Side-chain swaps in a nanobody against fatty acid-binding protein 5

Target, fatty acid-binding protein 5: MAIDAFLGKWCLISSEGFDEYMKELGVGMAMRKMGSMAKPDVYIIKDGDTITVKTESTFKTSQFSFKLGEKFEENTLDGRKTQTLVSLKDDGSLIQEQEWDGKKTIITRKLVDGQLVVECDMNGIKCVRVYQKA

Starting nanobody, numbered sequentially along its chain: QVQLVESGGGMVQPGGSLRLSCAASGFTFSIIGMIWVRRAPGKGPEWVSTISSNGSDINYADSVKGRFTISRDNAKNTLYLQMNSLKPEDTALYYCAAAMFYDIKDHWGQGTQVTVSS

In silico complex, binder last:
Amino acid sequence: MAIDAFLGKWCLISSEGFDEYMKELGVGMAMRKMGSMAKPDVYIIKDGDTITVKTESTFKTSQFSFKLGEKFEENTLDGRKTQTLVSLKDDGSLIQEQEWDGKKTIITRKLVDGQLVVECDMNGIKCVRVYQKA
Amino acid sequence: QVQLVESGGGMVQPGGSLRLSCAASGFTFSIIGMIWVRRAPGKGPEWVSTISSNGSDINYADSVKGRFTISRDNAKNTLYLQMNSLKPEDTALYYCAAAMFYDIKDHWGQGTQVTVSS
Repeated sequence: MAIDAFLGKWCLISSEGFDEYMKELGVGMAMRKMGSMAKPDVYIIKDGDTITVKTESTFKTSQFSFKLGEKFEENTLDGRKTQTLVSLKDDGSLIQEQEWDGKKTIITRKLVDGQLVVECDMNGIKCVRVYQKA
Repeated sequence: QVQLVESGGGMVQPGGSLRLSCAASGFTFSIIGMIWVRRAPGKGPEWVSTISSNGSDINYADSVKGRFTISRDNAKNTLYLQMNSLKPEDTALYYCAAAMFYDIKDHWGQGTQVTVSS
């Protein structure tokens, strides 16, 4: 029920701090410049207990699927292979923790005034990307 | 194996023009975005321009807007940089790079030297 509010198609409408966040992740300059130009659509889909996040842009389509509370191996769009855990907090926030090579980043998804707010944090370097429901 | 070979550099007077080329092999060029980067003596890399795989999205650094034009020929696996109205501050080693979406690390060429002096 709480996860159901995230379902649907989301279109990027603003982005702050993304280049800096990607640089902290170790993403090279060419990939960061491509990523900063992208205006992706994000689809969040549920089938039973399985949730799929699909990201579509003119540069690439990718997706990952998971069950809440179950660790899985994620091949990220930027080329990392991570151990990922997605959980739902009591306040309705969707928390994605990615770990690789002794490093960790946290991606928090919240619904604010009908918009999907995605907050990324790597070593205190923060990014906020906002999507509108299509 | 990915290979990028830059060419077209040289010495030119201020106000002159040069056209740089980057020959690509070892990957499917037509589905990969490309950038130009330059490194002036004693400085770190400076992004110059970016072009998407099909050429539909192009961006330039403010310092080169209106003077430089990035382009690509996917049939020839070649990236270009047309540099007009060159200034002494454009003096640098110019590199092309491929944005490999499955690789966190960029792929770079060897570079071609551009020297602008009177």

All structures and outcomes described here are computed, and none has been measured in the laboratory.

The first mutant combines Tyr102Gly and Asp103Glu in the binder's CDR3 loop, and the calculation strongly favors it over the start. The starting nanobody cannot be placed reliably on the target. Now Gly102 forms a backbone-to-backbone hydrogen bond with target Leu77, while Glu103 grazes target Asp78 and Gly79. Neither swap can be credited alone. This mutant becomes the reference, the design on which new swaps are made and against which they are judged.

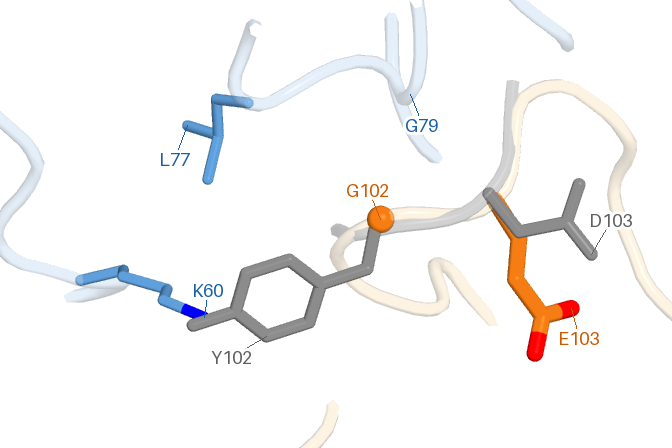
Tyr102Gly and Asp103Glu beside target Lys60, Leu77 and Gly79, with old side chains gray, new ones orange and target residues blue. Only one of the repeated predictions is pictured each time, with dashes for its possible hydrogen bonds; the text follows the consensus of the predictions, so the two can differ.

Glu103Tyr is expected to hurt. Both side chains only brush target Asp78 and Gly79, but elsewhere binder Ile35, Asp57 and Phe101 lose their packing against target Met29, Met37 and Phe59, respectively. The ring may disturb the wider fit while adding nothing locally. Glu103 stays.

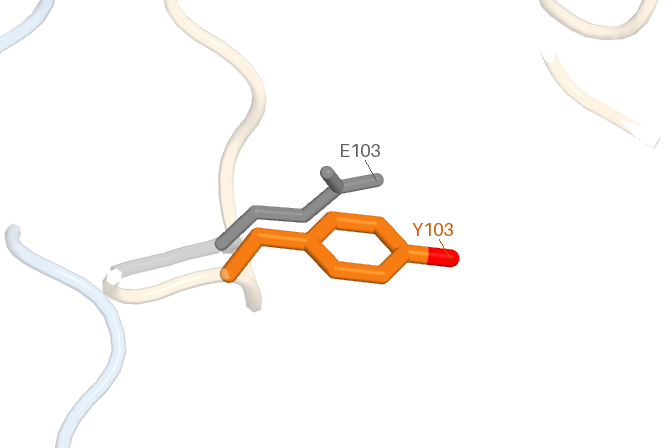
Glu103Tyr, with no target residue near enough to draw.

Asp106Leu, also in CDR3, is strongly disfavored. Asp106 rests against target Gly28 and Ala30 and hydrogen-bonds to the backbone of target Met29 and Ala30, whereas the mutant has no dependable placement. Backbone NH groups at the start of a helix often welcome a short polar side chain, and leucine probably fits poorly because it covers them without accepting a hydrogen bond. The swap is dropped.

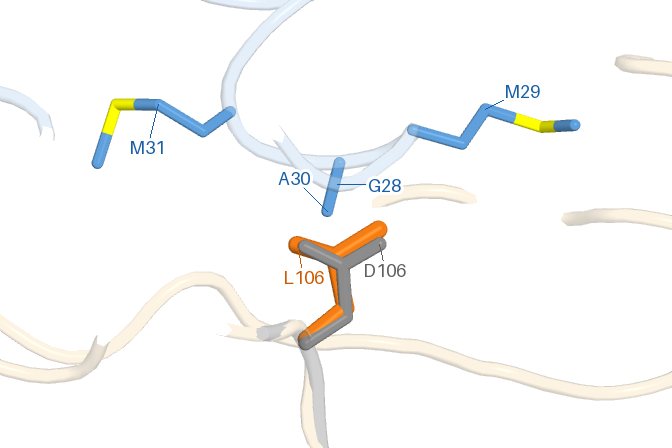
Asp106Leu overlaid on the reference pose, with target Gly28, Met29, Ala30 and Met31.

Pairing Ile35Val in CDR1 with Asp57Tyr in CDR2 is expected to hurt. Ile35 lies against target Met29 and Ala30, but the shorter valine reaches only Ala30. Tyr57 keeps the contact with target Met37 and adds target Phe59, while binder Ala99 parts from target Met34. The lost methionine packing may outweigh the gain, and the reference stands.

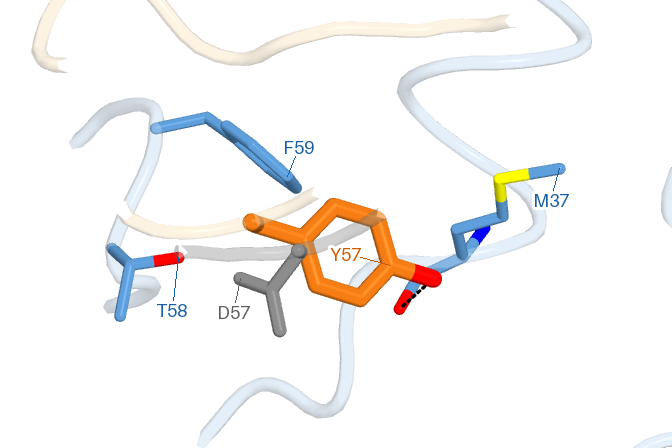
Asp57Tyr with target Met37, Thr58 and Phe59.

Ile58Thr in CDR2 and Phe101Pro in CDR3 are together favored by the calculation. Binder position 58 skims target Met37 either way. Phe101 packs against target Met31, Phe59, Lys60 and Leu77, and proline retains only Lys60 in this model, so the contacts do not explain the gain. Proline may stiffen the loop in a useful shape, though its effect is not isolated. Both swaps enter the reference.

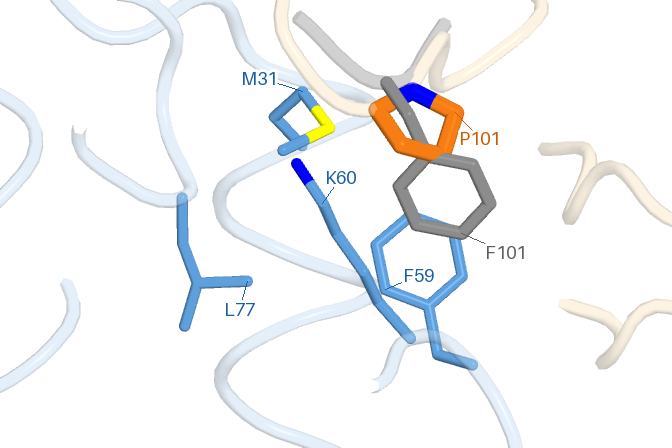
Phe101Pro with target Met31, Phe59, Lys60 and Leu77.

The next mutant, Ser52Ile with Gly102Tyr, is expected to help. In CDR2, Ser52 hardly reaches target Met34 and Met37, whereas isoleucine settles against Met37, a natural nonpolar partner. The restored Tyr102 keeps the backbone hydrogen bond to target Leu77 and adds packing against target Thr76 and Leu77, so that bond does not require glycine. Either swap could supply the benefit, and both are carried forward.

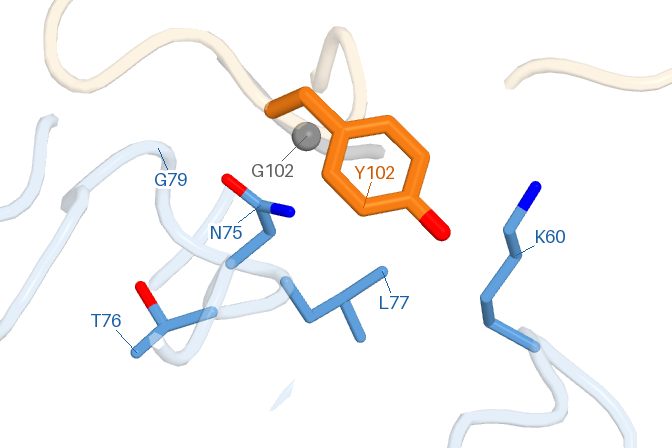
Gly102Tyr with target Lys60, Asn75, Thr76, Leu77 and Gly79.

Ile35Trp with Asp106Gln is expected to hurt badly. In the reference, Ile35 packs against target Met29 and Ala30, and Asp106 hydrogen-bonds to the target backbone from Met29 to Met31. The mutant cannot be positioned with confidence. Both replacements are larger and may crowd the same end of the helix, and neither is kept.

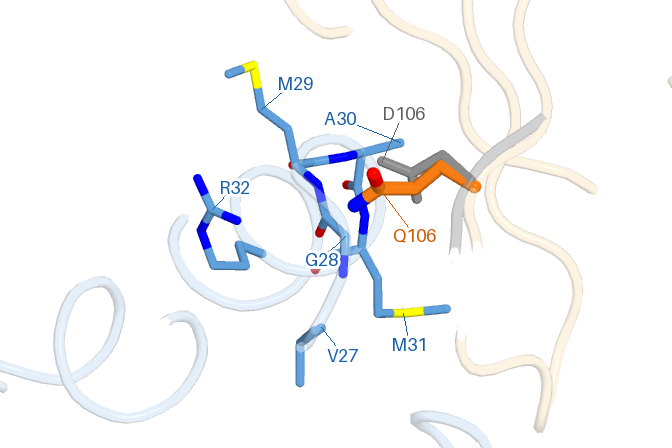
Asp106Gln overlaid on the reference pose, with target residues Val27 through Arg32.

Ala99Tyr and Ile104Thr, both in CDR3, are strongly disfavored as a pair. Tyr99 meets target Ala30, Met31 and Met34, as alanine does, and the faint contacts of position 104 shrink to target Gly79 alone. Binder Asn59 gains target Met37, but binder Tyr102 trades target Thr76 and Leu77, hydrogen bond included, for target Lys60. A plausible reading is that bulk at 99 pushes the loop out of place. The reference is unchanged.

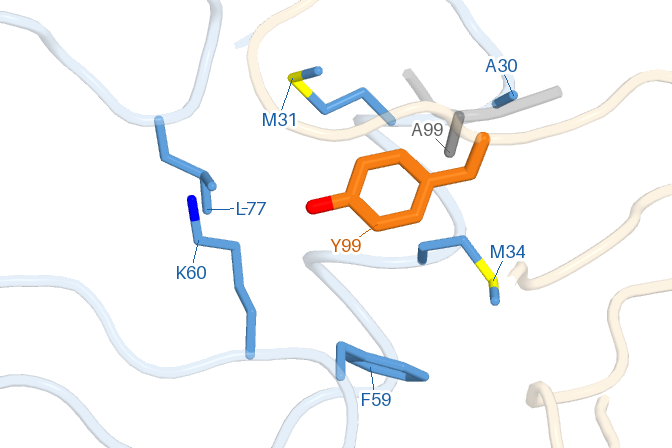
Ala99Tyr with target Ala30, Met31, Met34, Phe59, Lys60 and Leu77.

Combining Pro101Asp with Glu103Asn is expected to hurt. Binder position 101 moves from target Lys60 to Gly79, and Asn103 has no lasting contact. Binder Tyr102 shifts its backbone bond from target Leu77 to Asp78 and exchanges packing against Thr76 for Gly26. Binder Ala99 loses target Met34, while binder Asn59 gains target Met37. The loop seems to rearrange, perhaps for want of proline, and both swaps are set aside.

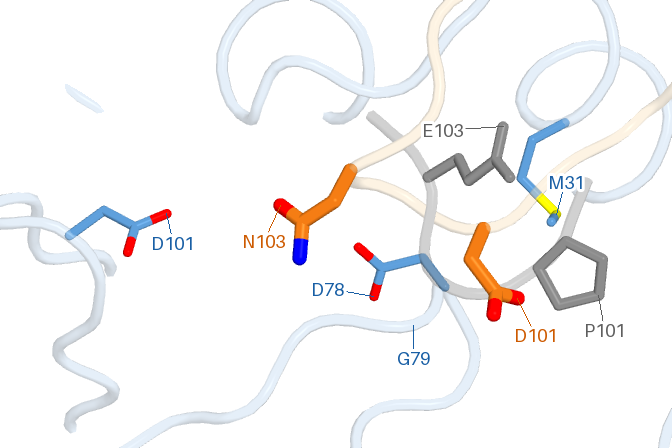
Pro101Asp and Glu103Asn, with the reference overlaid on the mutant pose beside target Met31, Asp78, Gly79 and Asp101.

Ile35Val with Ile52Pro is disfavored by the calculation. Valine again gives up target Met29. Pro52 still lies against target Met37, where binder Asn59 replaces Asp57 as a partner. Both mutants containing Val35 fare worse, which suggests that reaching Met29 matters, although each carries another swap. Both isoleucines stay.

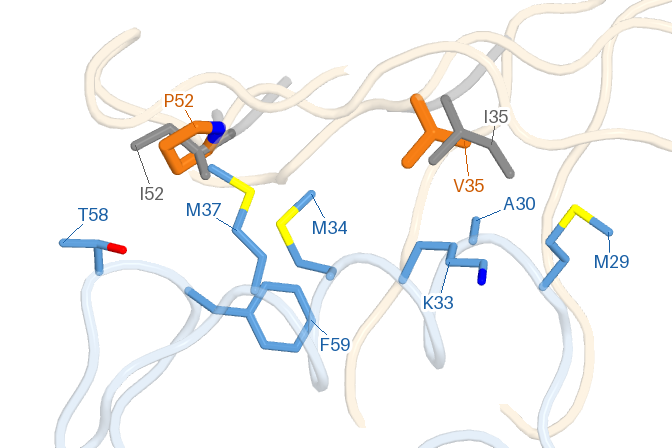
Ile35Val and Ile52Pro with target residues including Met29, Ala30, Met34 and Met37.

Asn59Phe in CDR2, together with Glu103His, is expected to hurt. The new phenylalanine packs against target Met37, which asparagine only grazes, and binder Trp47 joins it as binder Asp57 loses that contact. His103 remains at the fringe, near target Leu77, Asp78 and Gly79. These contacts give no clear reason for the decline, and the reference holds.

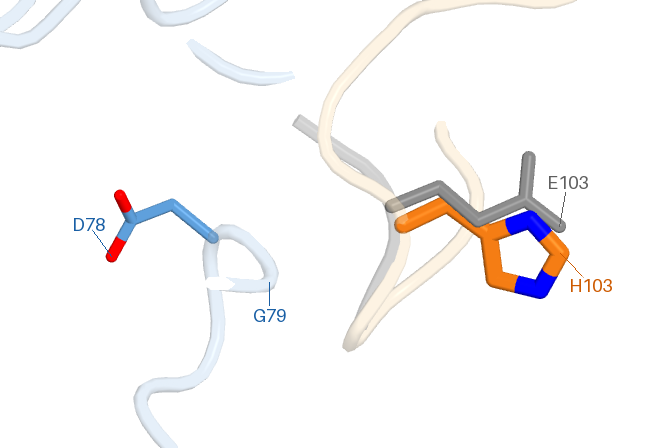
Glu103His with target Asp78 and Gly79.

Asn59Val alone is predicted to be about neutral. Valine turns a glancing contact with target Met37 into real packing, but binder Ile52 and Asp57 already meet that methionine, so further coverage may be worth little. Asn59 is retained.

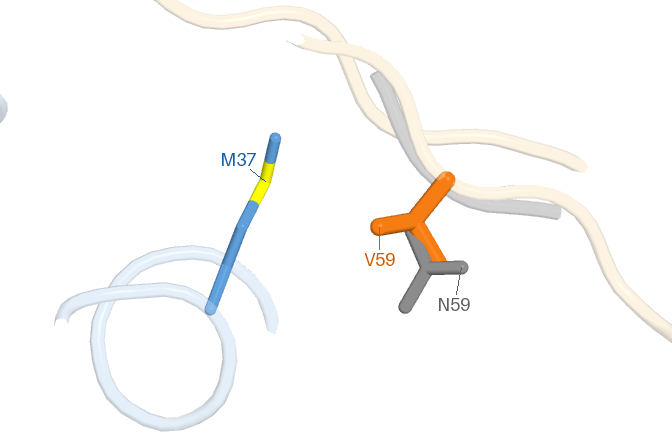
Asn59Val with target Met37.

Ile104Thr with Asp106Ser makes little difference to the calculation. Ser106 lacks aspartate's hydrogen bonds and only brushes target Gly28 and Met29. Meanwhile Thr104 packs against target Gly79, and binder Ala99 gains target Phe59. These gains may offset the loss, or a small polar residue may simply be tolerated at 106. Because Thr104 is accommodated here, Tyr99 looks the likelier cause of the earlier pair's decline. Neither swap is adopted.

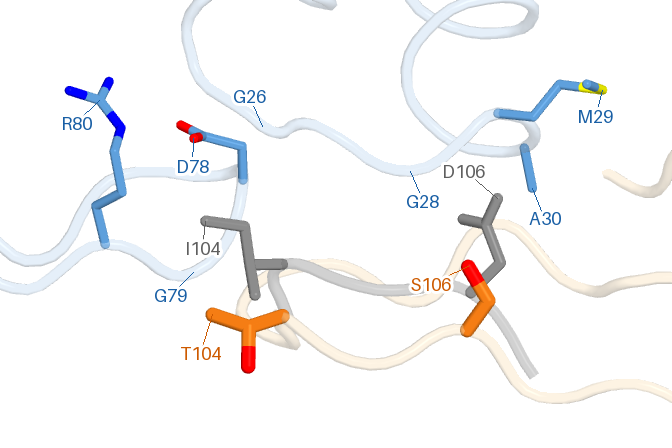
Ile104Thr and Asp106Ser with target residues including Gly28, Met29, Ala30 and Gly79.

Ile104Lys is expected to help. Isoleucine only skirts the target loops at Gly26 to Gly28 and around Asp78. Lysine packs against target Gly79 and forms a salt bridge with target Asp101. Here the gain belongs to a single swap, probably because the long side chain brings a positive charge within reach of that carboxylate. This mutant becomes the reference.

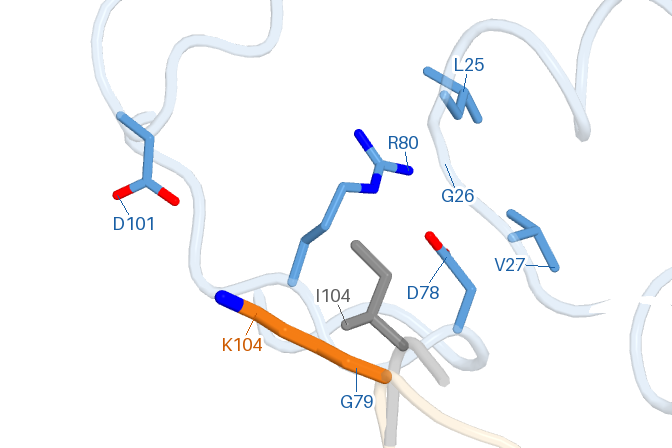
Ile104Lys with target residues including Gly26, Asp78, Gly79 and Asp101.

Lys104Tyr with Asp106Gly is heavily disfavored. Neither new residue holds a contact with the target, so both the salt bridge and the hydrogen bonds to the helix disappear. The nanobody shifts, its Pro101 leaving target Lys60 and its Tyr102 leaving target Thr76 and Leu77. Removing both polar anchors at once probably unseats the loop, and the swaps are discarded.

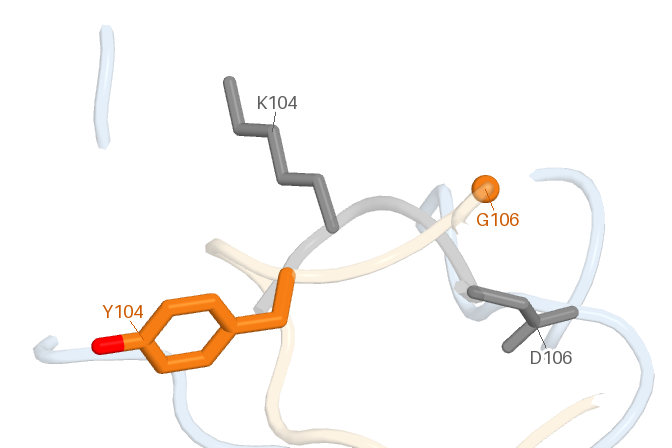
Lys104Tyr and Asp106Gly, with the reference overlaid on the mutant pose and no target residue drawn.

The best design overall is the Ile104Lys mutant, which is strongly favored over the start and has a confidently predicted interface. It carries Ser52Ile, Ile58Thr, Phe101Pro, Asp103Glu and Ile104Lys, with tyrosine back at 102.

Final nanobody: QVQLVESGGGMVQPGGSLRLSCAASGFTFSIIGMIWVRRAPGKGPEWVSTIISNGSDTNYADSVKGRFTISRDNAKNTLYLQMNSLKPEDTALYYCAAAMPYEKKDHWGQGTQVTVSS

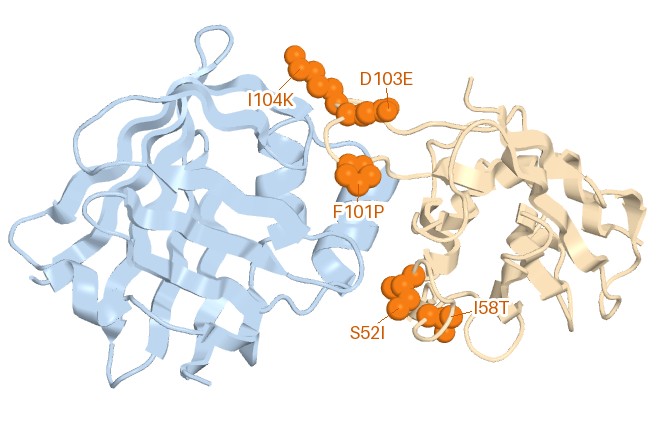
The final complex, with the target pale blue, the binder pale orange and side chains that differ from the start as orange spheres.

The predictions favor a binder that covers the target's methionine-rich helix with largely nonpolar side chains. Binder Ile35 and framework residues Val37 and Pro45 meet target Met29, and framework Trp47 lies against target Lys33. Binder Thr50, Ile52 and Asp57 gather around target Met37, while the small Ala99 fits against target Ala30 and Met31.

In CDR3, the favored combination has proline at 101, which meets target Phe59, Lys60 and Leu77 in the final model, and tyrosine at 102, with its backbone bonded to target Leu77. It also has a long positive side chain at 104 for target Asp101 and a short polar one at 106 for the start of the helix. Aspartate supplies the hydrogen bonds there, though serine is tolerated alongside Thr104.

The calculations argue directly against leucine at binder position 106 and tyrosine in place of Glu103. With less certainty, since the swaps come in pairs, they also discourage glutamine or glycine at 106, a smaller or much larger residue at 35, bulk at 99 and aspartate at 101. Extra packing against target Met37 from binder position 59 brings no predicted benefit.